The binder covers a largely helical surface on a bacterial DGQHR domain-containing protein. Exposed leucines and isoleucines form a greasy patch, with an extended loop on one side and polar, often charged helix faces on the other. The binder itself is a three-helix miniprotein of 73 residues.

Target sequence: MFNLTEEEKAYVFSIINSKQTKVSMSLIYDLFSLSEKRSPQKTLHEIARSFNKDLKSPYRNRLKMLGKKEDGKDLASLSQGTFVKSLLNLISKKPDEDLRMIKRGEVLKDYKDLPLRKYFIEDKDPVIYKILLNCFRAIAHVFDEEWKNPEQYILSKTTGFGAIVKSFNELYKIGDIKNDLSEEFFIKCFQNFKNKLEQENKKLTSEYFPSNEQTQSKLSKLIINSQELLGMTPS

Starting binder: SETEEEAKARHKAIPEKGIEVIDIYIVTADPETQAVLEKLRAGIQAALETENPGDLDVTLTEDEIAILFRMIQ

This is the structural model for those sequences.
Amino acid sequence: MFNLTEEEKAYVFSIINSKQTKVSMSLIYDLFSLSEKRSPQKTLHEIARSFNKDLKSPYRNRLKMLGKKEDGKDLASLSQGTFVKSLLNLISKKPDEDLRMIKRGEVLKDYKDLPLRKYFIEDKDPVIYKILLNCFRAIAHVFDEEWKNPEQYILSKTTGFGAIVKSFNELYKIGDIKNDLSEEFFIKCFQNFKNKLEQENKKLTSEYFPSNEQTQSKLSKLIINSQELLGMTPS
Amino acid sequence: SETEEEAKARHKAIPEKGIEVIDIYIVTADPETQAVLEKLRAGIQAALETENPGDLDVTLTEDEIAILFRMIQ
Repeated sequence: MFNLTEEEKAYVFSIINSKQTKVSMSLIYDLFSLSEKRSPQKTLHEIARSFNKDLKSPYRNRLKMLGKKEDGKDLASLSQGTFVKSLLNLISKKPDEDLRMIKRGEVLKDYKDLPLRKYFIEDKDPVIYKILLNCFRAIAHVFDEEWKNPEQYILSKTTGFGAIVKSFNELYKIGDIKNDLSEEFFIKCFQNFKNKLEQENKKLTSEYFPSNEQTQSKLSKLIINSQELLGMTPS
Repeated sequence: SETEEEAKARHKAIPEKGIEVIDIYIVTADPETQAVLEKLRAGIQAALETENPGDLDVTLTEDEIAILFRMIQ
């Protein structure tokens, strides 16, 4: 069991009142205490770690993890930070507020526009992981060439990743009505998207989809609008 | 008191957990907080390369420490 000495406590208070302060272990103990709480940030951090290590994950060894040395042949196509920051929006509107409420023992509110949030509230993080895994496995399967060649295509990098995440809640709603959030359902969704790209003679390259926020939104709308054959429209 | 092995494990576990917490929360932090967390992380990592927790050699201003307390609360 970790305990702070009276000396360590006094040292921390002394440090706060100085112009330059040497950080003590008591501050590290306070950080350690924070690790014992659930939070949206912790959930997505652990999900990102799982995506990077899972043999079934299309992002296996493809996320640039914090604190890892890069070698000269790093095949990472997306930073952990981008991965977590974007996916966090699927389960929380105000992650810091969620954490503060959890610390106080308060009940979190659900949001109908965030269909994955109920699983975070119910402490069912593996369900969140599985559904997201189904989605990303599906697009990597349908777009195998584009996924495996991040130097040529934008799909697995920030632009493509951002578009997929922005489209996710609408795809979820379609699948929920059909009672189907399997990988196979998402394969059908992304096959529709692939057919639409072919109809418009567009390729998932930076020439057609330059790296910026407007492109993510346009690409997301293309994904969603290609689903009209499933009997659902966006929004 | 704790055994020698328990003390050794505690000395390693605390800084390792500190790095984990930093890595969880640095992602969504504002730039000022990120800079402080990066400085702290580097010092903790350096201390892990020794056997002595007292080798934590990170010095922060009063403003930087206030940022960390705001984050922890």

All structures and effects on binding here are computed, not measured. Each step modifies the parent sequence, meaning the best design so far.

## Step 1: Leu56

What does p.Leu56Ile do in the loop after the binder's second helix? Predicted affinity stays about the same, so the parent sequence is kept. Leu56 rests on target Val23 and Ile28, whereas isoleucine, equally greasy but differently branched, keeps only Ile28. Nearby, binder Asp55 gains a salt bridge to target Lys22.

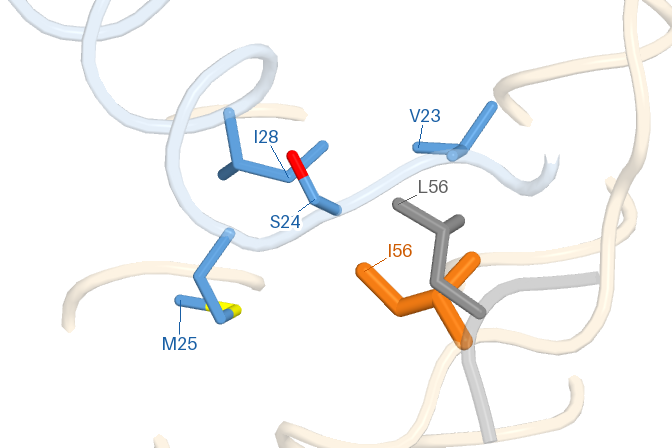
p.Leu56Ile near Val23 and Ile28, with the old side chain gray, the new one orange and target residues blue. The close-ups each come from a single predicted structure, whose polar contacts are dashed; some don't hold up in repeat predictions, and the text doesn't count them.

## Step 2: Leu56

How about a charge there, with p.Leu56Glu? The calculation is essentially indifferent, and leucine stays. Glutamate only grazes target Val23 and Met25, and neighboring binder Val58 and Thr59 lose some packing. Leucine's hydrophobic contacts here appear dispensable.

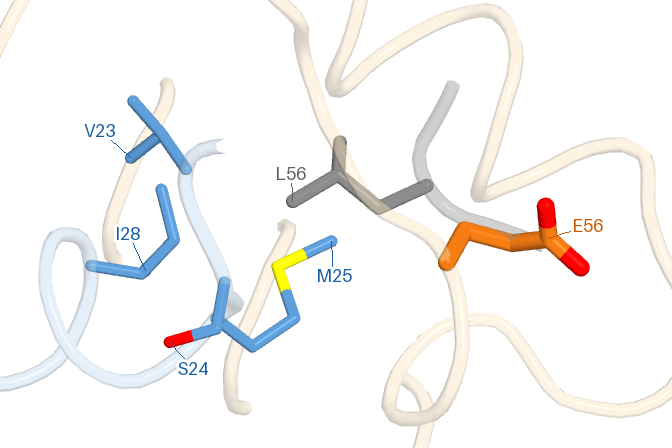
p.Leu56Glu beside target Val23, Met25 and Ile28.

## Step 3: Tyr25

What follows from p.Tyr25Trp in the first helix? The design is far less likely to bind, by the model. Tyr25 nestles among target Leu34, Ser39, Gln41 and Leu99 and hydrogen-bonds to Ser39. With tryptophan, the binder finds no reliable placement, perhaps because the ring is larger and lacks a hydroxyl.

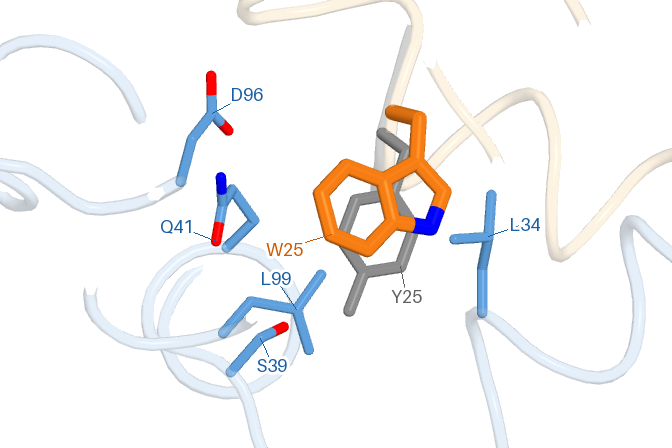
p.Tyr25Trp among target Leu34, Ser39, Gln41 and Leu99.

## Step 4: Leu60

How does the loop before the third helix take p.Leu60Arg? The replacement is disfavored by the calculation. Leu60 lies against target Val23 while its backbone hydrogen-bonds to that of target Thr21. The arginine variant's docking is uncertain, and a long, charged side chain plausibly makes a poor partner for valine.

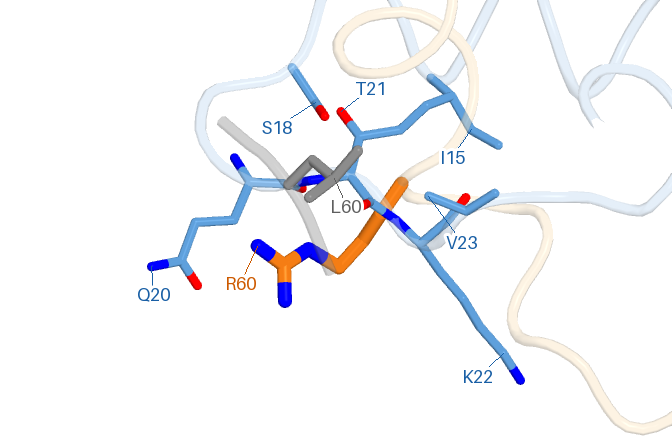
p.Leu60Arg, overlaid on the earlier design's pose, near target Thr21 and Val23.

## Step 5: Ile22

What happens with p.Ile22Tyr in the first helix? The modelled interaction gets weaker. Ile22 meets target Leu31 in the greasy patch. The model cannot place the tyrosine variant with confidence, so crowding by the bulkier ring is only a possible explanation.

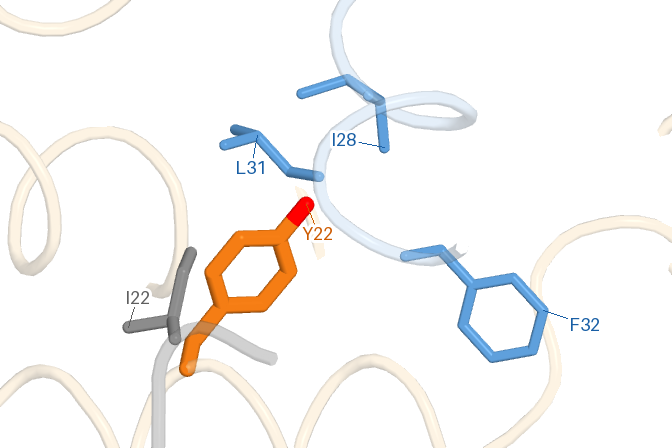
p.Ile22Tyr near target Ile28, Leu31 and Phe32.

## Step 6: Ile24

What does p.Ile24Asp do further along that helix? Predicted affinity is lower. Ile24 leans on target Gln41, Lys42 and His45, polar residues that also offer carbon-rich surfaces. Aspartate might seem a match for lysine, but it brings little nonpolar area, and no dependable complex emerges.

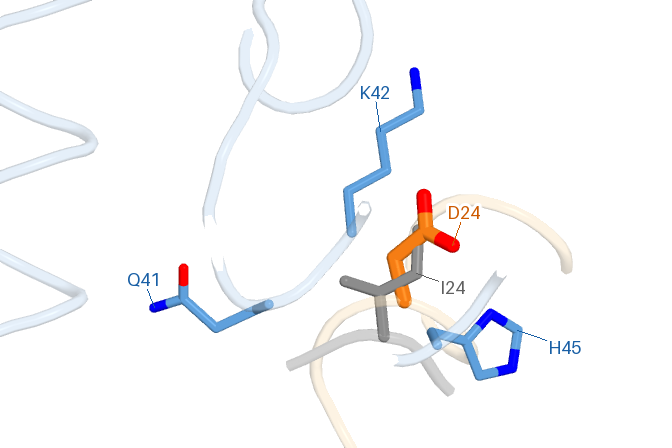
p.Ile24Asp facing target Gln41, Lys42 and His45.

## Step 7: Ile24

And a ring at that position, with p.Ile24His? This is computed to be unfavorable too, and the binder's placement is again uncertain. Histidine is larger than aspartate but still polar, and may be unable to reproduce isoleucine's packing against target Gln41, Lys42 and His45.

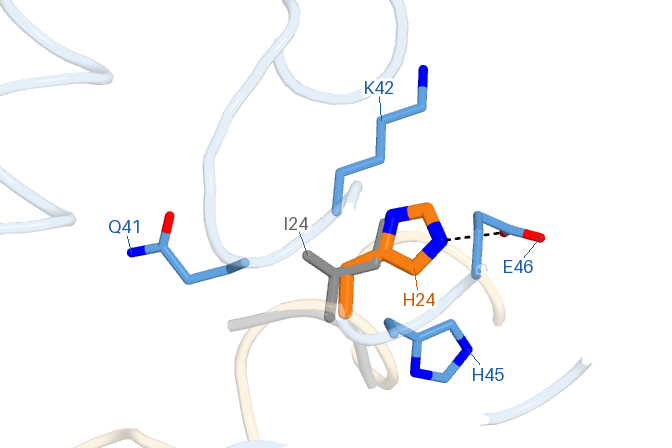
p.Ile24His near target Gln41, Lys42, His45 and Glu46.

## Step 8: Leu40

How does p.Leu40Trp fare in the second helix? The modelled interaction is about as strong as before, and the replacement is not kept. Leu40 touches target Val23 and Ile28, while tryptophan reaches Leu27, Ile28 and Leu31. The large ring seems to trade one hydrophobic fit for another.

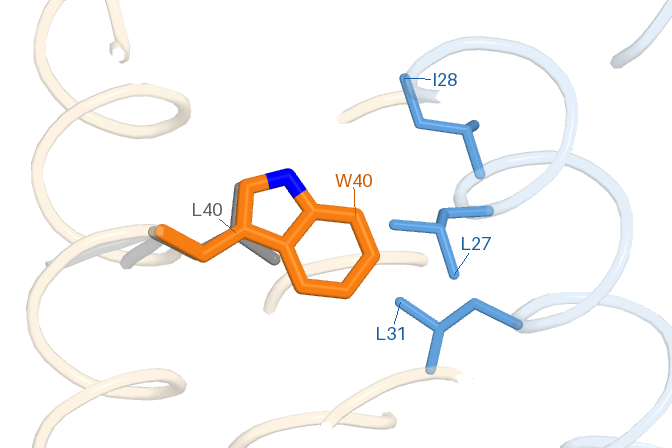
p.Leu40Trp by target Leu27, Ile28 and Leu31, with the old binder overlaid on the new pose.

## Step 9: Leu60 and Thr61

What comes of the neighboring pair p.Leu60Gln + p.Thr61Leu? The calculation strongly disfavors it and yields no trustworthy binding arrangement. Glutamine puts a polar amide where leucine met target Val23, while Thr61 only brushed target Lys19 and Gln20. The result echoes arginine at position 60, but either replacement could contribute.

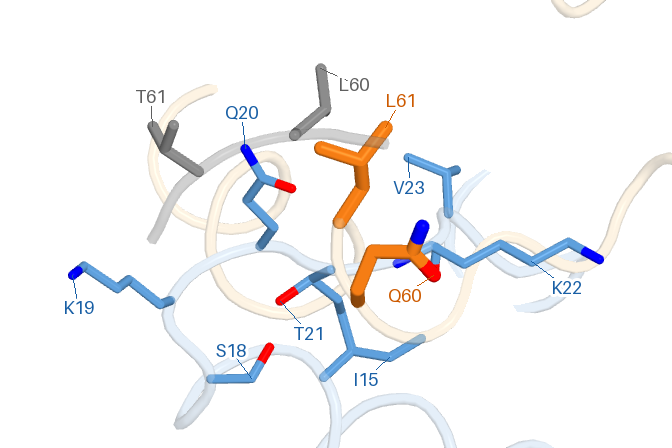
p.Leu60Gln + p.Thr61Leu, overlaid on the earlier design's pose, along target Ser18 to Val23.

## Step 10: His11

What is the effect of p.His11Asn, early in the first helix? Predicted affinity is higher, and this becomes the parent sequence. Neither side chain makes lasting contact with the target. Elsewhere, binder Thr28 now touches target Gln41, and the salt bridge from binder Asp55 to target Lys22 appears. That bridge also formed in step 1 without benefit, so the contacts offer no clear explanation.

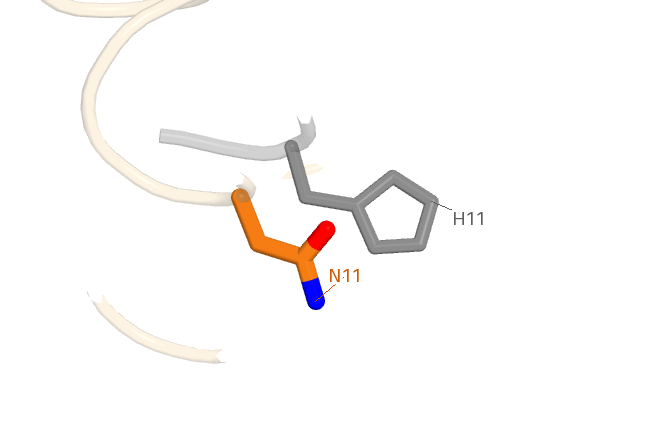
p.His11Asn, with no target residue close enough to draw.

## Step 11: Leu60

What does p.Leu60His do to the new parent sequence? Binding becomes less likely, by the model. Histidine keeps the backbone bond to target Thr21 and the contact with Val23, but binder Tyr25 loses a hydrogen bond to the backbone of target Leu34. Every replacement tried at position 60 is more polar than leucine, suggesting a preference for a nonpolar side chain.

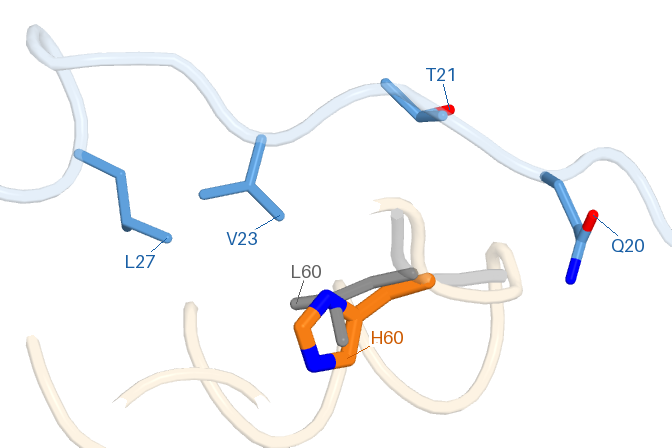
p.Leu60His near target Thr21, Val23 and Leu27.

## Step 12: Glu20

How does the first helix respond to p.Glu20His? The change is computed to be unfavorable. Glu20 forms a salt bridge with target Arg49, although it also sits near the like-charged Glu46. Histidine gives up both and merely skims target His45, while binder Tyr25 again loses its bond to Leu34. The attraction was probably worth more than the repulsion cost.

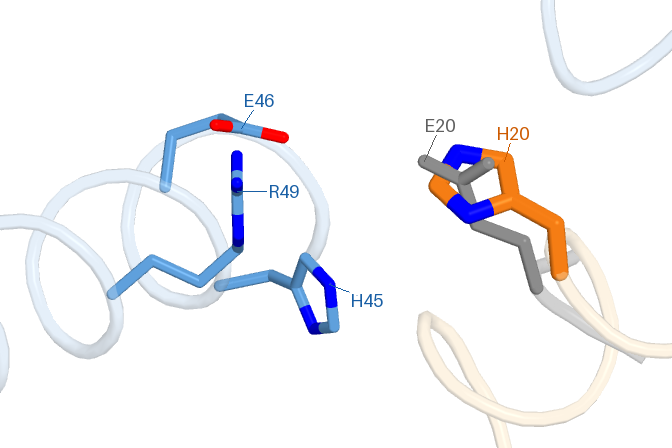
p.Glu20His near target His45, Glu46 and Arg49.

## Step 13: Ile24

What about a positive charge, with p.Ile24Arg? Predicted affinity is much lower, and the model settles on no convincing complex. Arginine may be repelled by target Lys42. Since aspartate and histidine also lose ground, however, the common problem is probably the loss of isoleucine's compact, nonpolar shape.

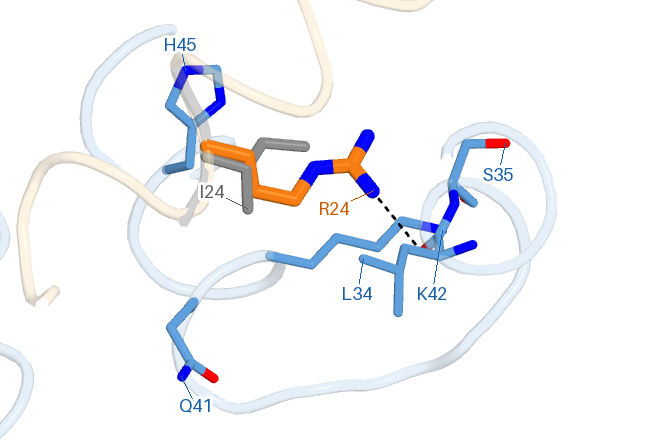
p.Ile24Arg near target Gln41, Lys42 and His45.

## Step 14: Pro15

What changes with p.Pro15Leu in the first helix? The modelled interaction gets stronger, and Leu15 joins Asn11 in the parent sequence. Proline touches target Met25, while leucine reaches Ile28 as well. Binder Asn11 also gains contact with Met25, and binder Ile14 with Ile28. Fuller coverage of the greasy patch may be responsible, along with a more regular helix, since leucine restores the backbone NH that proline lacks.

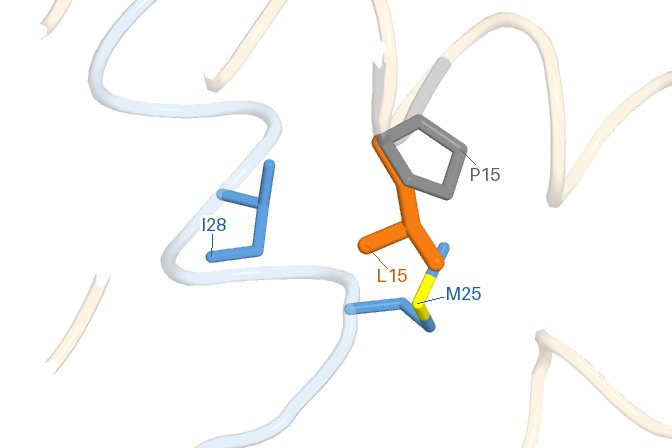
p.Pro15Leu against target Met25 and Ile28.

## Step 15: Ile72 and Gln73

How does p.Ile72Tyr + p.Gln73Ser fare at the binder's C terminus? The pair is disfavored by the calculation. Tyr72 keeps isoleucine's packing on target Asp30 and Leu31 and its backbone bond to Lys103, and adds Leu34. Ser73 drops glutamine's faint contact with target Arg100 and Lys103, and binder Phe69 slips off target Leu27. Neither replacement can be singled out.

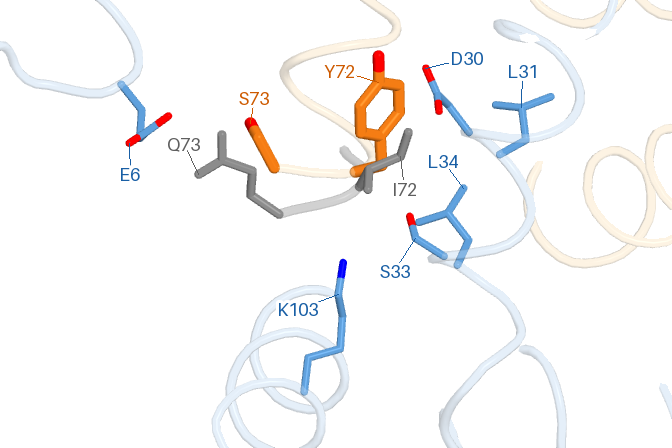
p.Ile72Tyr + p.Gln73Ser near target Asp30, Leu31, Leu34 and Lys103.

## Step 16: Ala29 and Phe69

What does p.Ala29Lys + p.Phe69Tyr do, just after the first helix and within the third? The calculation favors the pair, and both are kept. Ala29 had no lasting target contact, but lysine forms a salt bridge with target Asp96. Phe69 lay on target Leu27, whereas tyrosine packs against Asp30 and hydrogen-bonds to it. Binder Thr28 also gains a hydrogen bond to target Gln41. Both new side chains suit an acidic partner, though their separate contributions are unknown.

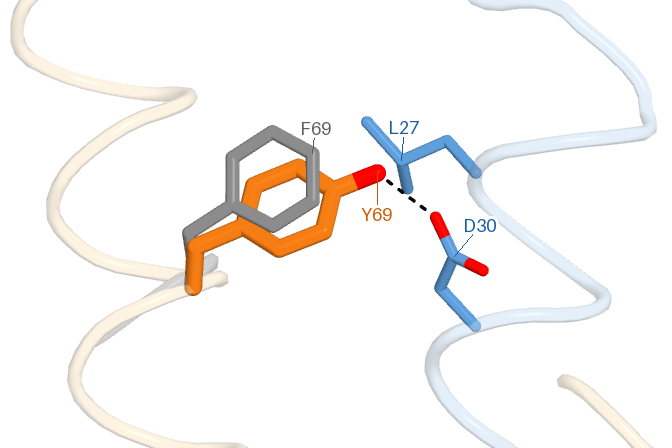
p.Ala29Lys + p.Phe69Tyr, in a close-up of position 69 with target Leu27 and Asp30.

## What this target wants

The best design carries p.His11Asn + p.Pro15Leu + p.Ala29Lys + p.Phe69Tyr. It is far more likely to bind than the starting design, by the model, and its interface is confidently predicted.

Final binder: SETEEEAKARNKAILEKGIEVIDIYIVTKDPETQAVLEKLRAGIQAALETENPGDLDVTLTEDEIAILYRMIQ

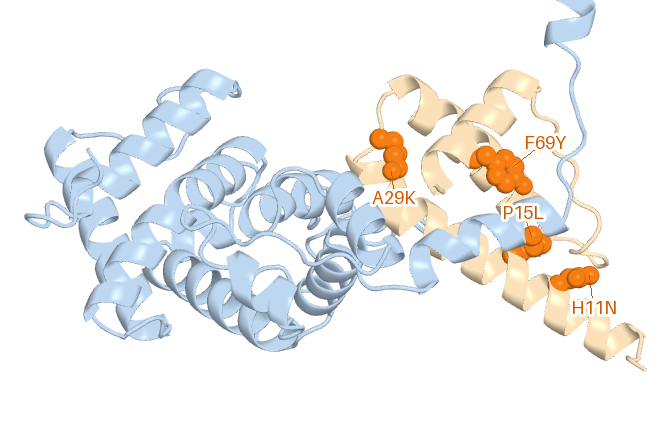
The whole final complex, with the target pale blue, the binder pale orange and side chains that differ from the start as orange spheres.

The predictions favor aliphatic side chains over the target's greasy patch: binder Leu15 at Met25, Ile22 at Leu31, and Leu60 at Val23, where the binder's loop also pairs backbones with the target's. They favor nonpolar Ile24 even against polar Gln41, Lys42 and His45, and Tyr25 with its hydrogen bond to target Ser39.

Around this core, the model prefers complementary polar partners: binder Glu20 for target Arg49 and, tested only together, Lys29 for Asp96 and Tyr69 for Asp30. Asparagine is favored over histidine at binder position 11 for unclear reasons, while positions 40 and 56 tolerate the replacements tried.

The calculations argue against polar or charged residues at binder positions 24 and 60, larger rings at 22 and 25, giving up the acid at 20, and combining Tyr72 with Ser73.